The target was the capsid protein of Circular genetic element sp., possibly a single domain of it.

Target sequence: MTKGVSVTSSIITISGQTTELVPGTMEQEQVPLSLDILNREVLLIYAIDMNVQNPDALAGTNTFTEASLSSTSRTTLGRISDTNVMGFASKAIRAGGFVDGGVGFMEVSPETPTANSLDYIGIVSTNDFFVQVQGFQNVGVKQVDWRIWCARAKVTADIYAALVQGETLSA

Starting nanobody, numbered sequentially like the target: EVQLVESGGGQVETGGSLRLSCQASGSVFLITKMAWFRQRPGKEREFVATINLLNDETTYGSSVKGRFTISRDNAKSTVYLQMNSLKPEDTAVYYCYAKTRQGPSWGQGTQVTVSS

Co-folded model of the target and the binder:
């Protein structure tokens, strides 16, 4: 139990699908929430699942499909090293430099927390969060299917202020 | 479900202007983004313009940037595409697109023909 954080709902899911509009251009989906910000209500995120669409298998080409989930809006695809990024997924097919039948496949998925029903991996203190998707070197547009497990909570004023300051600096 | 109805297509001469409309009905509160795509004769459907209904941010395809403007009227659940300085290459069926978390919805399309 984290001091100054009081869970006020059961665990629920929010899910969706985010798709590029133009191949290779990052597309961002804004997911609105209905938090009571006047009463310091936040969303606790316990788990994130992101299933990116397989990139194209193109001989002589390295292709990727990548996605990120962030607390604030982004202009570029997020990385876990970015302060506002809470999840990242990637699939790659590396066919560059292969002549006959060989390809490399690489996958990154969001880390699943250990089995502890009270441990969260992220907090959203605004009335939205964001999902980004971007392919690289594909012919067609790519998408990510995503789901978060979350609950509503109230936080103390000092924790809320710290969360707002952190999101302002990372925006 | 979300239903989309396009209107405003027709024939116009090179250099002319048209305004397309797309009216959304049904579960319109689920829509977060609307867009226009087009399919030129013998080509695949391509992106034209989009507007984020949550913040009014707009983005345009490179072939139409500076000539086309996407806008909306929330009270009427309607999105517009103002097409100026039209060229014969703009001849296409124009499709309205609405994005929800439950998936996309497409209109039936409206024909725009730009004569020489």
């Amino acid at each position: 139990m984290t001091k100054g954080v009081s869970v006020t709902s059961s665990i629920i899911t929010i899910s969706g699908q985010t798709t590029e509009l133009v191949p290779g251009t990052m597309e961002q989906e804004q997911v609105p929430l209905s938090l009571d910000i006047l009463n310091r209500e936040v969303l606790l995120i316990y788990a994130i699942d992101m299933n990116v669409q397989n990139p194209d298998a193109l001989a002589g080409t390295n292709t990727f499909t990548e996605a990120s989930l962030s607390s604030t809006s982004r202009t570029t695809l997020g990385r876990i090293s970015d302060t506002n990024v809470m999840g990242f997924a990637s699939k790659a097919i590396r066919a560059g430099g292969f002549v006959d039948g060989g390809v490399g496949f690489m996958e990154v998925s969001p880390e699943t927390p250990t089995a502890n029903s009270l441990d969260y991996i992220g907090i959203v203190s605004t009335n939205d969060f964001f999902v980004q998707v971007q392919g690289f070197q594909n012919v067609g547009v790519k998408q990510v299917d995503w789901r978060i497990w979350c609950a509503r909570a109230k936080v103390t004023a000092d924790i809320y202020a710290a969360l707002v300051q952190g999101e302002t600096l990372s925006a | 479900e979300v239903q989309l109805v396009e209107s405003g297509g027709g024939q116009v001469e090179t250099g002319g202007s048209l305004r397309l409309s797309c009216q959304a009905s049904g579960s319109v509160f689920l829509i977060t983004k609307m867009a226009w795509f087009r399919q030129r004769p013998g080509k695949e459907r391509e992106f034209v313009a989009t507007i984020n209904l949550l913040n009014d941010e707009t983005t345009y395809g490179s072939s139409v940037k500076g000539r086309f403007t996407i806008s909306r009227d929330n009270a009427k659940s309607t999105v517009y595409l103002q097409m100026n300085s039209l060229k014969p290459e703009d001849t296409a069926v124009y499709y309205c697109y609405a994005k929800t978390r439950q998936g996309p919805s497409w209109g039936q399309g409206t024909q725009v023909t730009v004569s020489s």

Computation, not experiment, supplied every structure and every verdict on whether a mutation strengthened, weakened or maintained binding.

The first mutant had proline in place of the binder's Leu54, a CDR2 residue that rested against the target's Gln30 and Pro32. Predicted affinity was about the same, and the starting design remained the running best. Proline kept the contact with Gln30 and lost the one with Pro32, which suggested that reaching Pro32 from here mattered little.

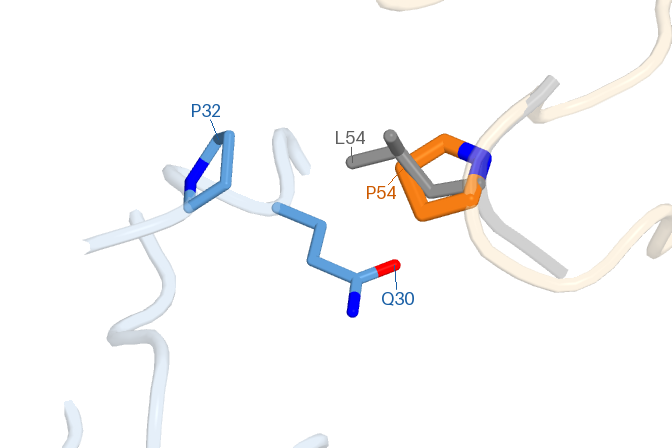
Proline in place of Leu54 near the target's Gln30 and Pro32, with the old side chain gray, the new one orange and target residues blue. The close-ups each come from a single predicted structure, whose polar contacts are dashed; the text goes by what most predictions agree on, which may be fewer bonds.

Next came isoleucine in place of both Thr32 and Thr50. In CDR1, Thr32 grazed the target's Gln30, while Thr50 in CDR2 lay against the target's Leu21. Predicted affinity fell sharply. The model found no reliable binding arrangement, so neither mutation could be singled out.

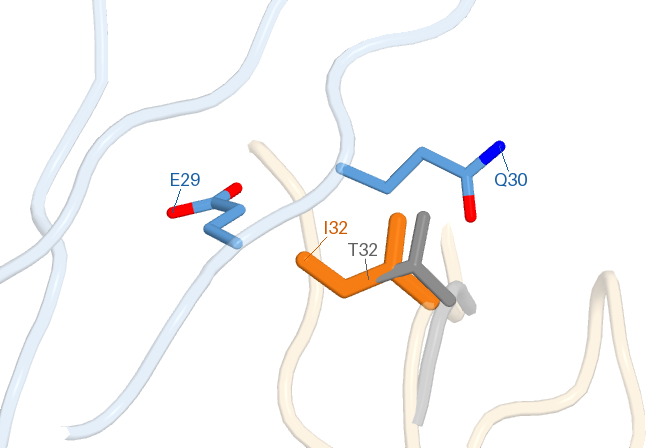
Isoleucine in place of Thr32, near the target's Glu29 and Gln30.

Another mutant carried isoleucine in place of Lys99, a CDR3 residue that formed a salt bridge with the target's Glu29 and a hydrogen bond to the backbone of its Gln17. This was a far poorer predicted binder, with no dependable placement on the target. A hydrocarbon side chain can make neither interaction, which probably explained the loss.

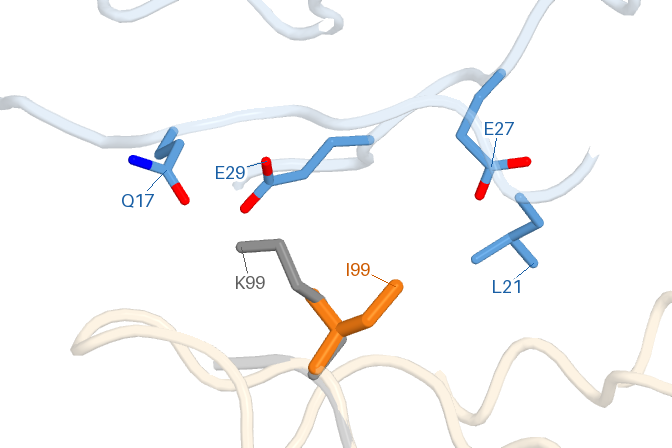
Isoleucine in place of Lys99, with the target's Gln17, Leu21, Glu27 and Glu29.

Also in CDR3, leucine was tried in place of Arg101. The arginine lay against the target's Ile14, Gly16 and Trp146 and hydrogen-bonded to the backbone of Ser15. Predicted affinity was much lower, and the binder's position became uncertain. In this background, leucine apparently could not make up for arginine's reach and hydrogen bonding.

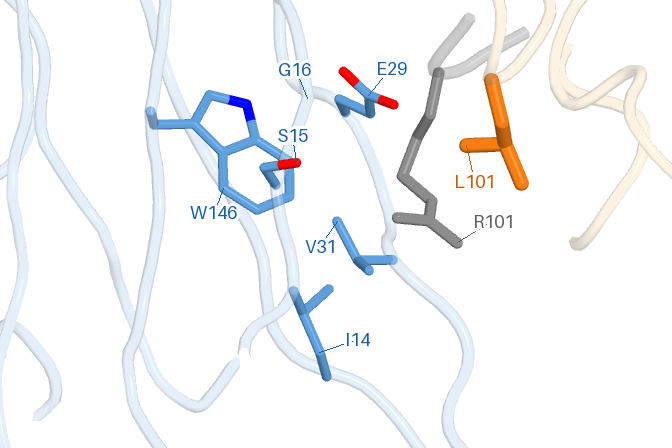
Leucine in place of Arg101, with the target's Ile14, Ser15, Gly16 and Trp146.

The following mutant had leucine in place of Thr32 and methionine in place of Thr50, the residues beside the target's Gln30 and Leu21, respectively. The pair was predicted to be very harmful, and no convincing complex emerged. Larger hydrophobic side chains had now fared badly here twice, perhaps through crowding, though either position could have been responsible.

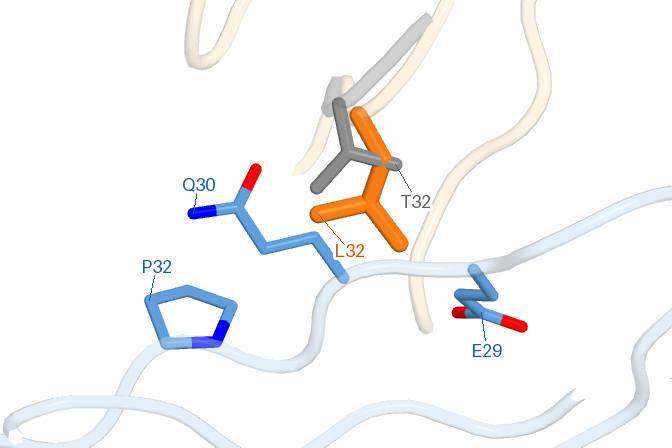
Leucine in place of Thr32, near the target's Glu29, Gln30 and Pro32.

Serine in place of Asn55 was then combined with glycine in place of Arg101. Asn55, in CDR2, only brushed the target's Gln30, whereas Arg101 reached the patch around its Trp146. Predicted affinity dropped steeply, leaving no trustworthy structure. Removing the whole arginine side chain was a plausible cause, but the serine was not tested separately.

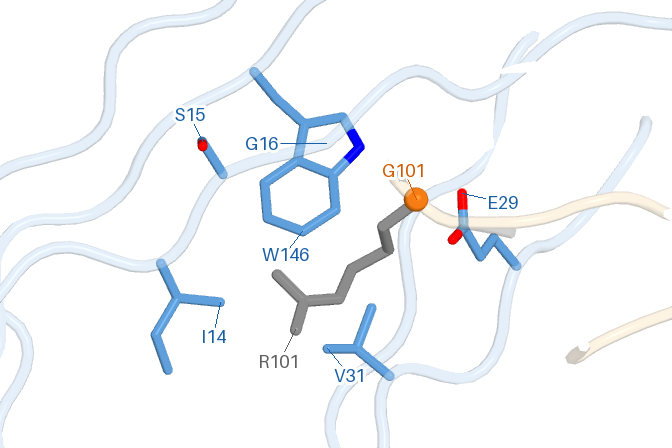
Glycine in place of Arg101, with the target's Ile14, Ser15, Gly16 and Trp146.

The next mutant paired asparagine in place of Thr32, at the edge of the target's Gln30, with leucine in place of Arg101, which again gave up the arginine lying against Ile14, Gly16 and Trp146. It was a far better predicted binder and became the running best. Asn32 settled against the target's Pro32. Leu101 nestled against the target's Glu29, Val31 and Trp146, and its backbone hydrogen-bonded to that of Gln17. Because the same leucine had done so badly alone, the asparagine made the difference in its presence. It may have helped seat the loops so that leucine could use this partly hydrophobic patch.

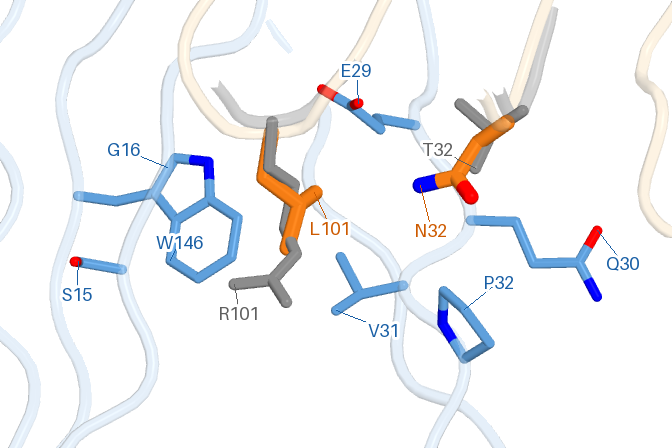
Asparagine in place of Thr32 and leucine in place of Arg101, with the target's Glu29, Val31, Pro32 and Trp146.

On that design, isoleucine was put in place of Thr58, a CDR2 residue with no lasting contact to the target. Predicted affinity was far lower, and the complex could not be modelled with confidence. The contacts offered no explanation.

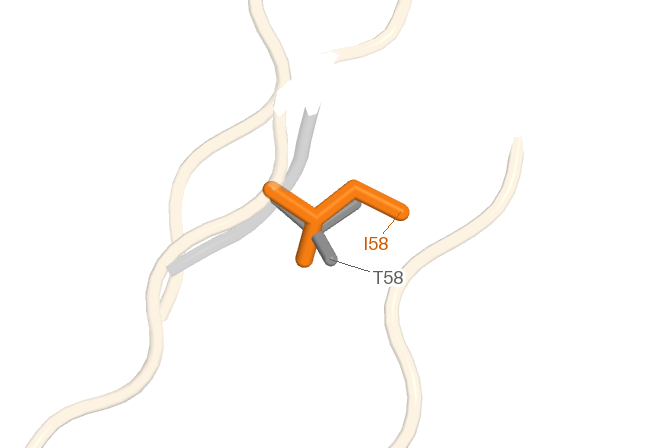
Isoleucine in place of Thr58, with no target residue close enough to be drawn.

Then came phenylalanine in place of Lys33, together with arginine in place of Leu101. Lys33, in CDR1, made a salt bridge with the target's Glu27 and a hydrogen bond to the backbone of Gln28, while Leu101 sat against Glu29, Val31 and Trp146. The result was a much poorer predicted binder with no settled position. Since arginine had been accommodated in the starting design, the lost lysine was the likelier cause, although it was not isolated.

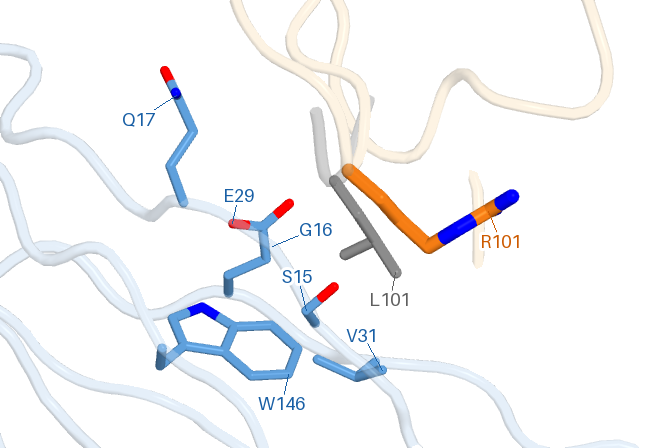
Arginine in place of Leu101, with the target's Gln17, Glu29, Val31 and Trp146.

A further mutant had only isoleucine in place of Leu101, on the same patch of the target. Predicted affinity fell a long way, and the binding geometry was unreliable. The two side chains are equal in size, but isoleucine branches next to the backbone, so shape probably mattered more than hydrophobicity alone.

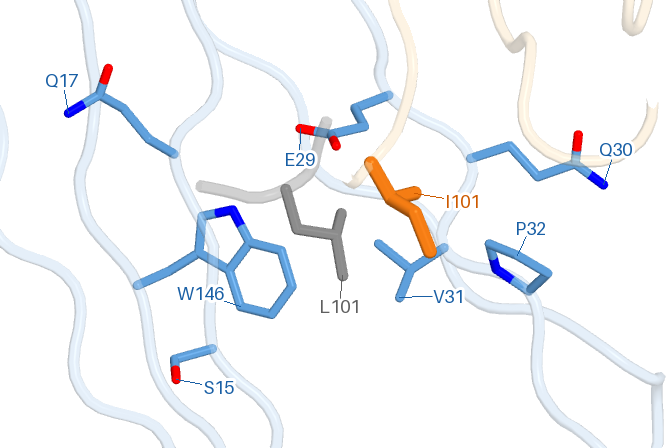
Isoleucine in place of Leu101, with the target's Gln17, Glu29, Val31 and Trp146.

Tyrosine in place of Thr100 was tried alongside serine in place of Leu101. Thr100, in CDR3, had only glancing contact with the target's Gln17 and Glu29, while Leu101 covered Val31 and Trp146. Together they were predicted to be severely harmful, and no credible complex was obtained. Serine may have been too small for the patch, or tyrosine too bulky beside it.

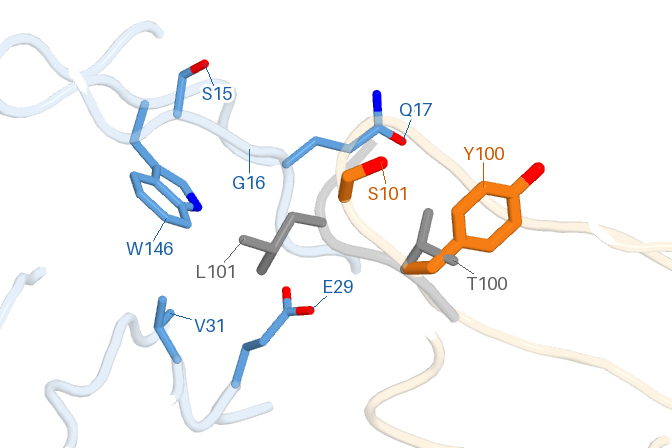
Tyrosine in place of Thr100 and serine in place of Leu101, with the target's Gln17, Glu29, Val31 and Trp146.

The next mutation was glycine in place of Asp56, a CDR2 residue that did not consistently touch the target. Predicted affinity rose, and this mutant became the running best. Glycine made no steady contact either, so the effect was presumably indirect. It might have eased a turn in the loop, or removed a negative charge unwelcome near the target's glutamates.

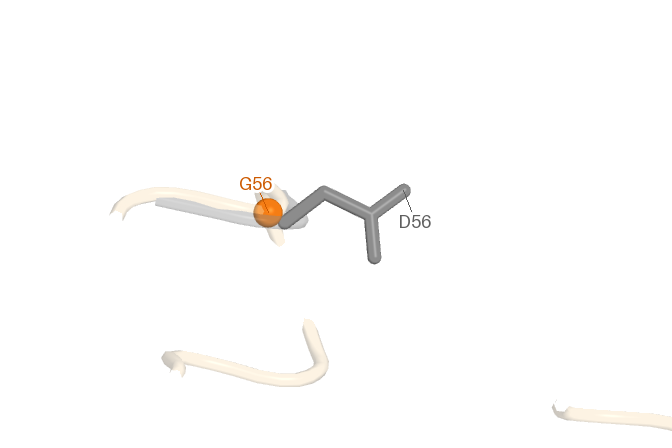
Glycine in place of Asp56, with no target residue near enough to show.

From there, arginine in place of Asn32 was combined with threonine in place of Leu54. Asn32 now only skimmed the target's Glu29, Gln30 and Pro32, and Leu54 leaned on the latter two. Predicted affinity was much lower, with no well-defined complex. The earlier importance of Asn32 and the tolerance of proline at position 54 cast suspicion on the arginine, without proving it responsible.

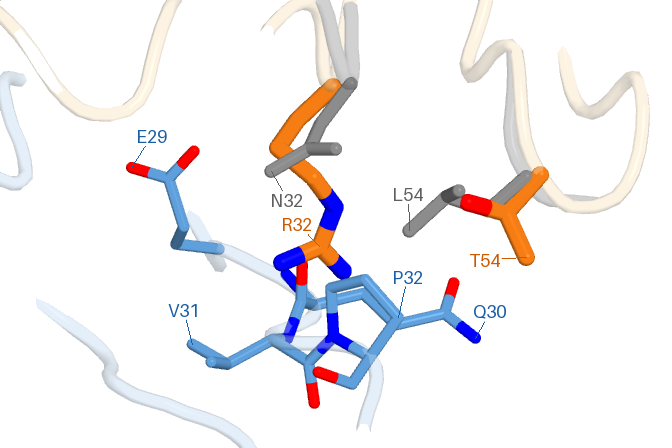
Arginine in place of Asn32 and threonine in place of Leu54, with the target's Glu29, Gln30 and Pro32.

Another mutant had serine in place of Gly103 and alanine in place of Pro104, two CDR3 residues in faint contact with the target's Gln17. The pair was predicted to be helpful, and both were carried into the running best. Ser103 still just brushed Gln17, and Ala104 had no steady contact. The contacts did not account for the gain, but replacing glycine and proline may have changed the loop's preferred shape.

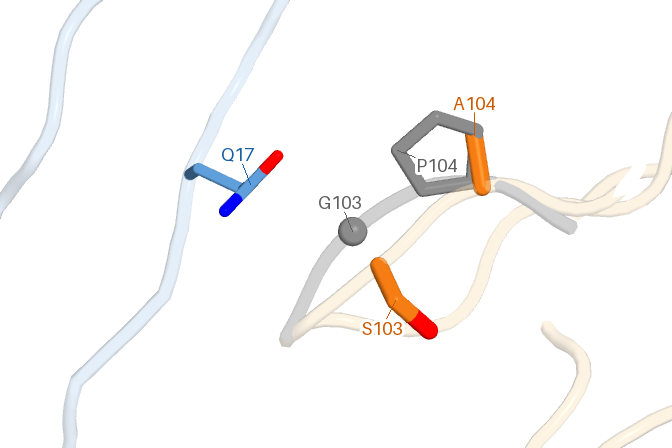
Serine in place of Gly103 and alanine in place of Pro104, near the target's Gln17.

Aspartate in place of Asn52 was then paired with arginine in place of Leu101. In the running best, Asn52 of CDR2 hydrogen-bonded to the target's Gln30, and Leu101 lay against Glu29 and Val31 while bonding to the Gln17 backbone. This mutant was a poorer predicted binder and was set aside. Arg101 kept that backbone bond, added one to the backbone of the target's Ser15, and rested on Ser15, Val31 and Trp146. Elsewhere, the binder's Asn32 gained a hydrogen bond to Glu29, its Lys99 pressed against Gln17, and its Gln102 changed how it bonded to Ser15. However, Asp52 lost steady contact, and the binder's Asn55 also lost a hydrogen bond to Gln30. Those losses may have outweighed the gains, though the two mutations could not be separated.

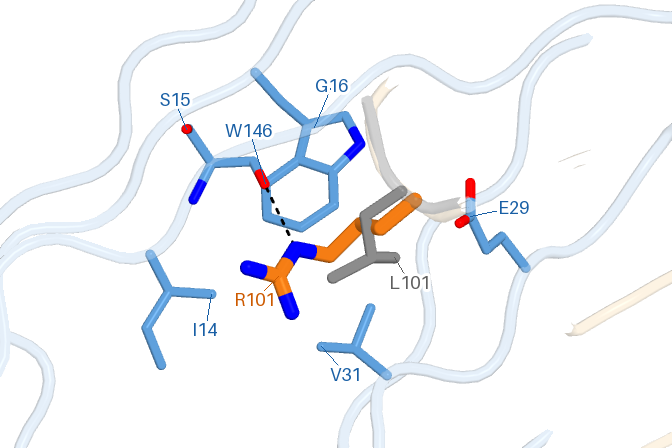
Arginine in place of Leu101, with the target's Ser15, Glu29, Val31 and Trp146.

Next was aspartate in place of Leu101, beside the target's Glu29 and Val31. Predicted affinity plunged, and the model could not place the binder reliably. A short, negative side chain would probably be repelled by the glutamate and cover the valine poorly.

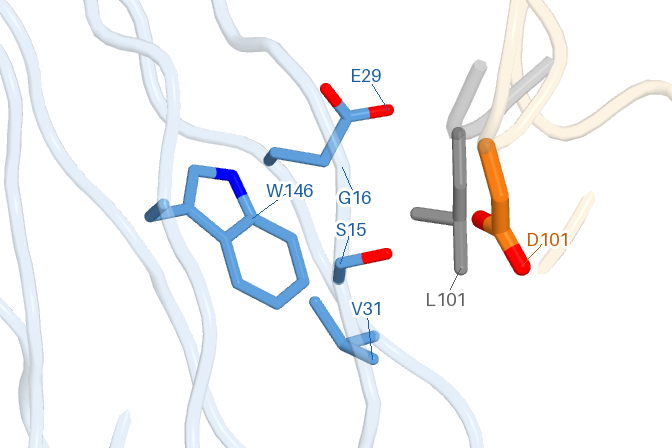
Aspartate in place of Leu101, with the target's Glu29, Val31 and Trp146.

Leucine was also tried in place of Lys99, which still held the target's Glu29 and the Gln17 backbone. The mutation was predicted to be very harmful, again without a dependable structure. With both leucine and isoleucine faring badly here, the missing charged amine was the likely explanation.

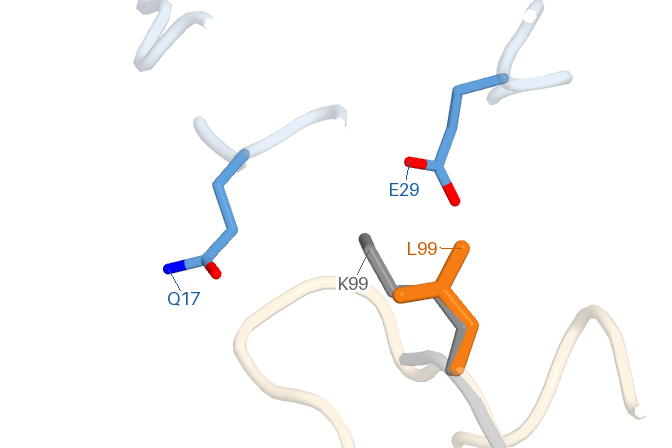
Leucine in place of Lys99, with the target's Gln17 and Glu29.

The overall best design carried Asn32, Gly56, Leu101, Ser103 and Ala104. It was a far better predicted binder than the starting nanobody, and its interface was modelled with confidence.

Final sequence: EVQLVESGGGQVETGGSLRLSCQASGSVFLINKMAWFRQRPGKEREFVATINLLNGETTYGSSVKGRFTISRDNAKSTVYLQMNSLKPEDTAVYYCYAKTLQSASWGQGTQVTVSS

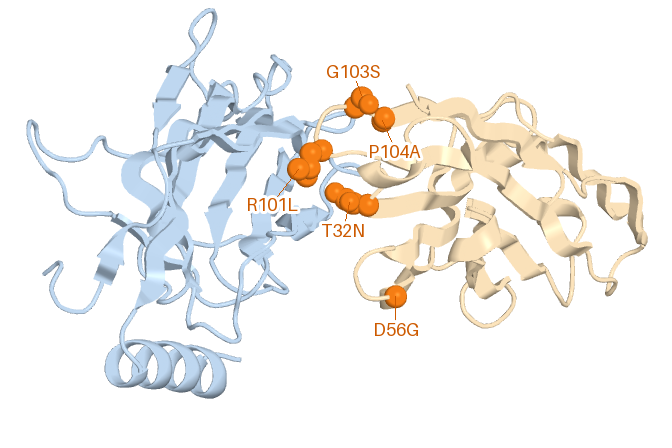
The final complex, with the target pale blue, the binder pale orange and the side chains that differ from the start as orange spheres.

The predictions favored a binder that met the target's exposed strands with charge and hydrogen bonds. Lys99 paired with the target's Glu29 and Lys33 with its Glu27, the evidence being firmer for Lys99. The binder's Asn52 and Asn55 offered amides to Gln30, and its Gln102 bonded to Ser15 and Gln17. The target's Leu21, in a loop, was cradled by the binder's Phe37, Phe47, Thr50 and Tyr97, although the aromatic residues were never varied.

At binder position 101, the predictions favored leucine provided that asparagine occupied position 32. Arginine could also fit, but isoleucine and aspartate were strongly disfavored. Position 54 tolerated proline, while glycine at 56 and the serine and alanine pair at 103 and 104 were predicted to help with little or no contact. The changes to avoid, by these predictions, were hydrophobic replacements for Lys99, isoleucine at 58, and larger hydrophobic side chains at 32 and 50 together.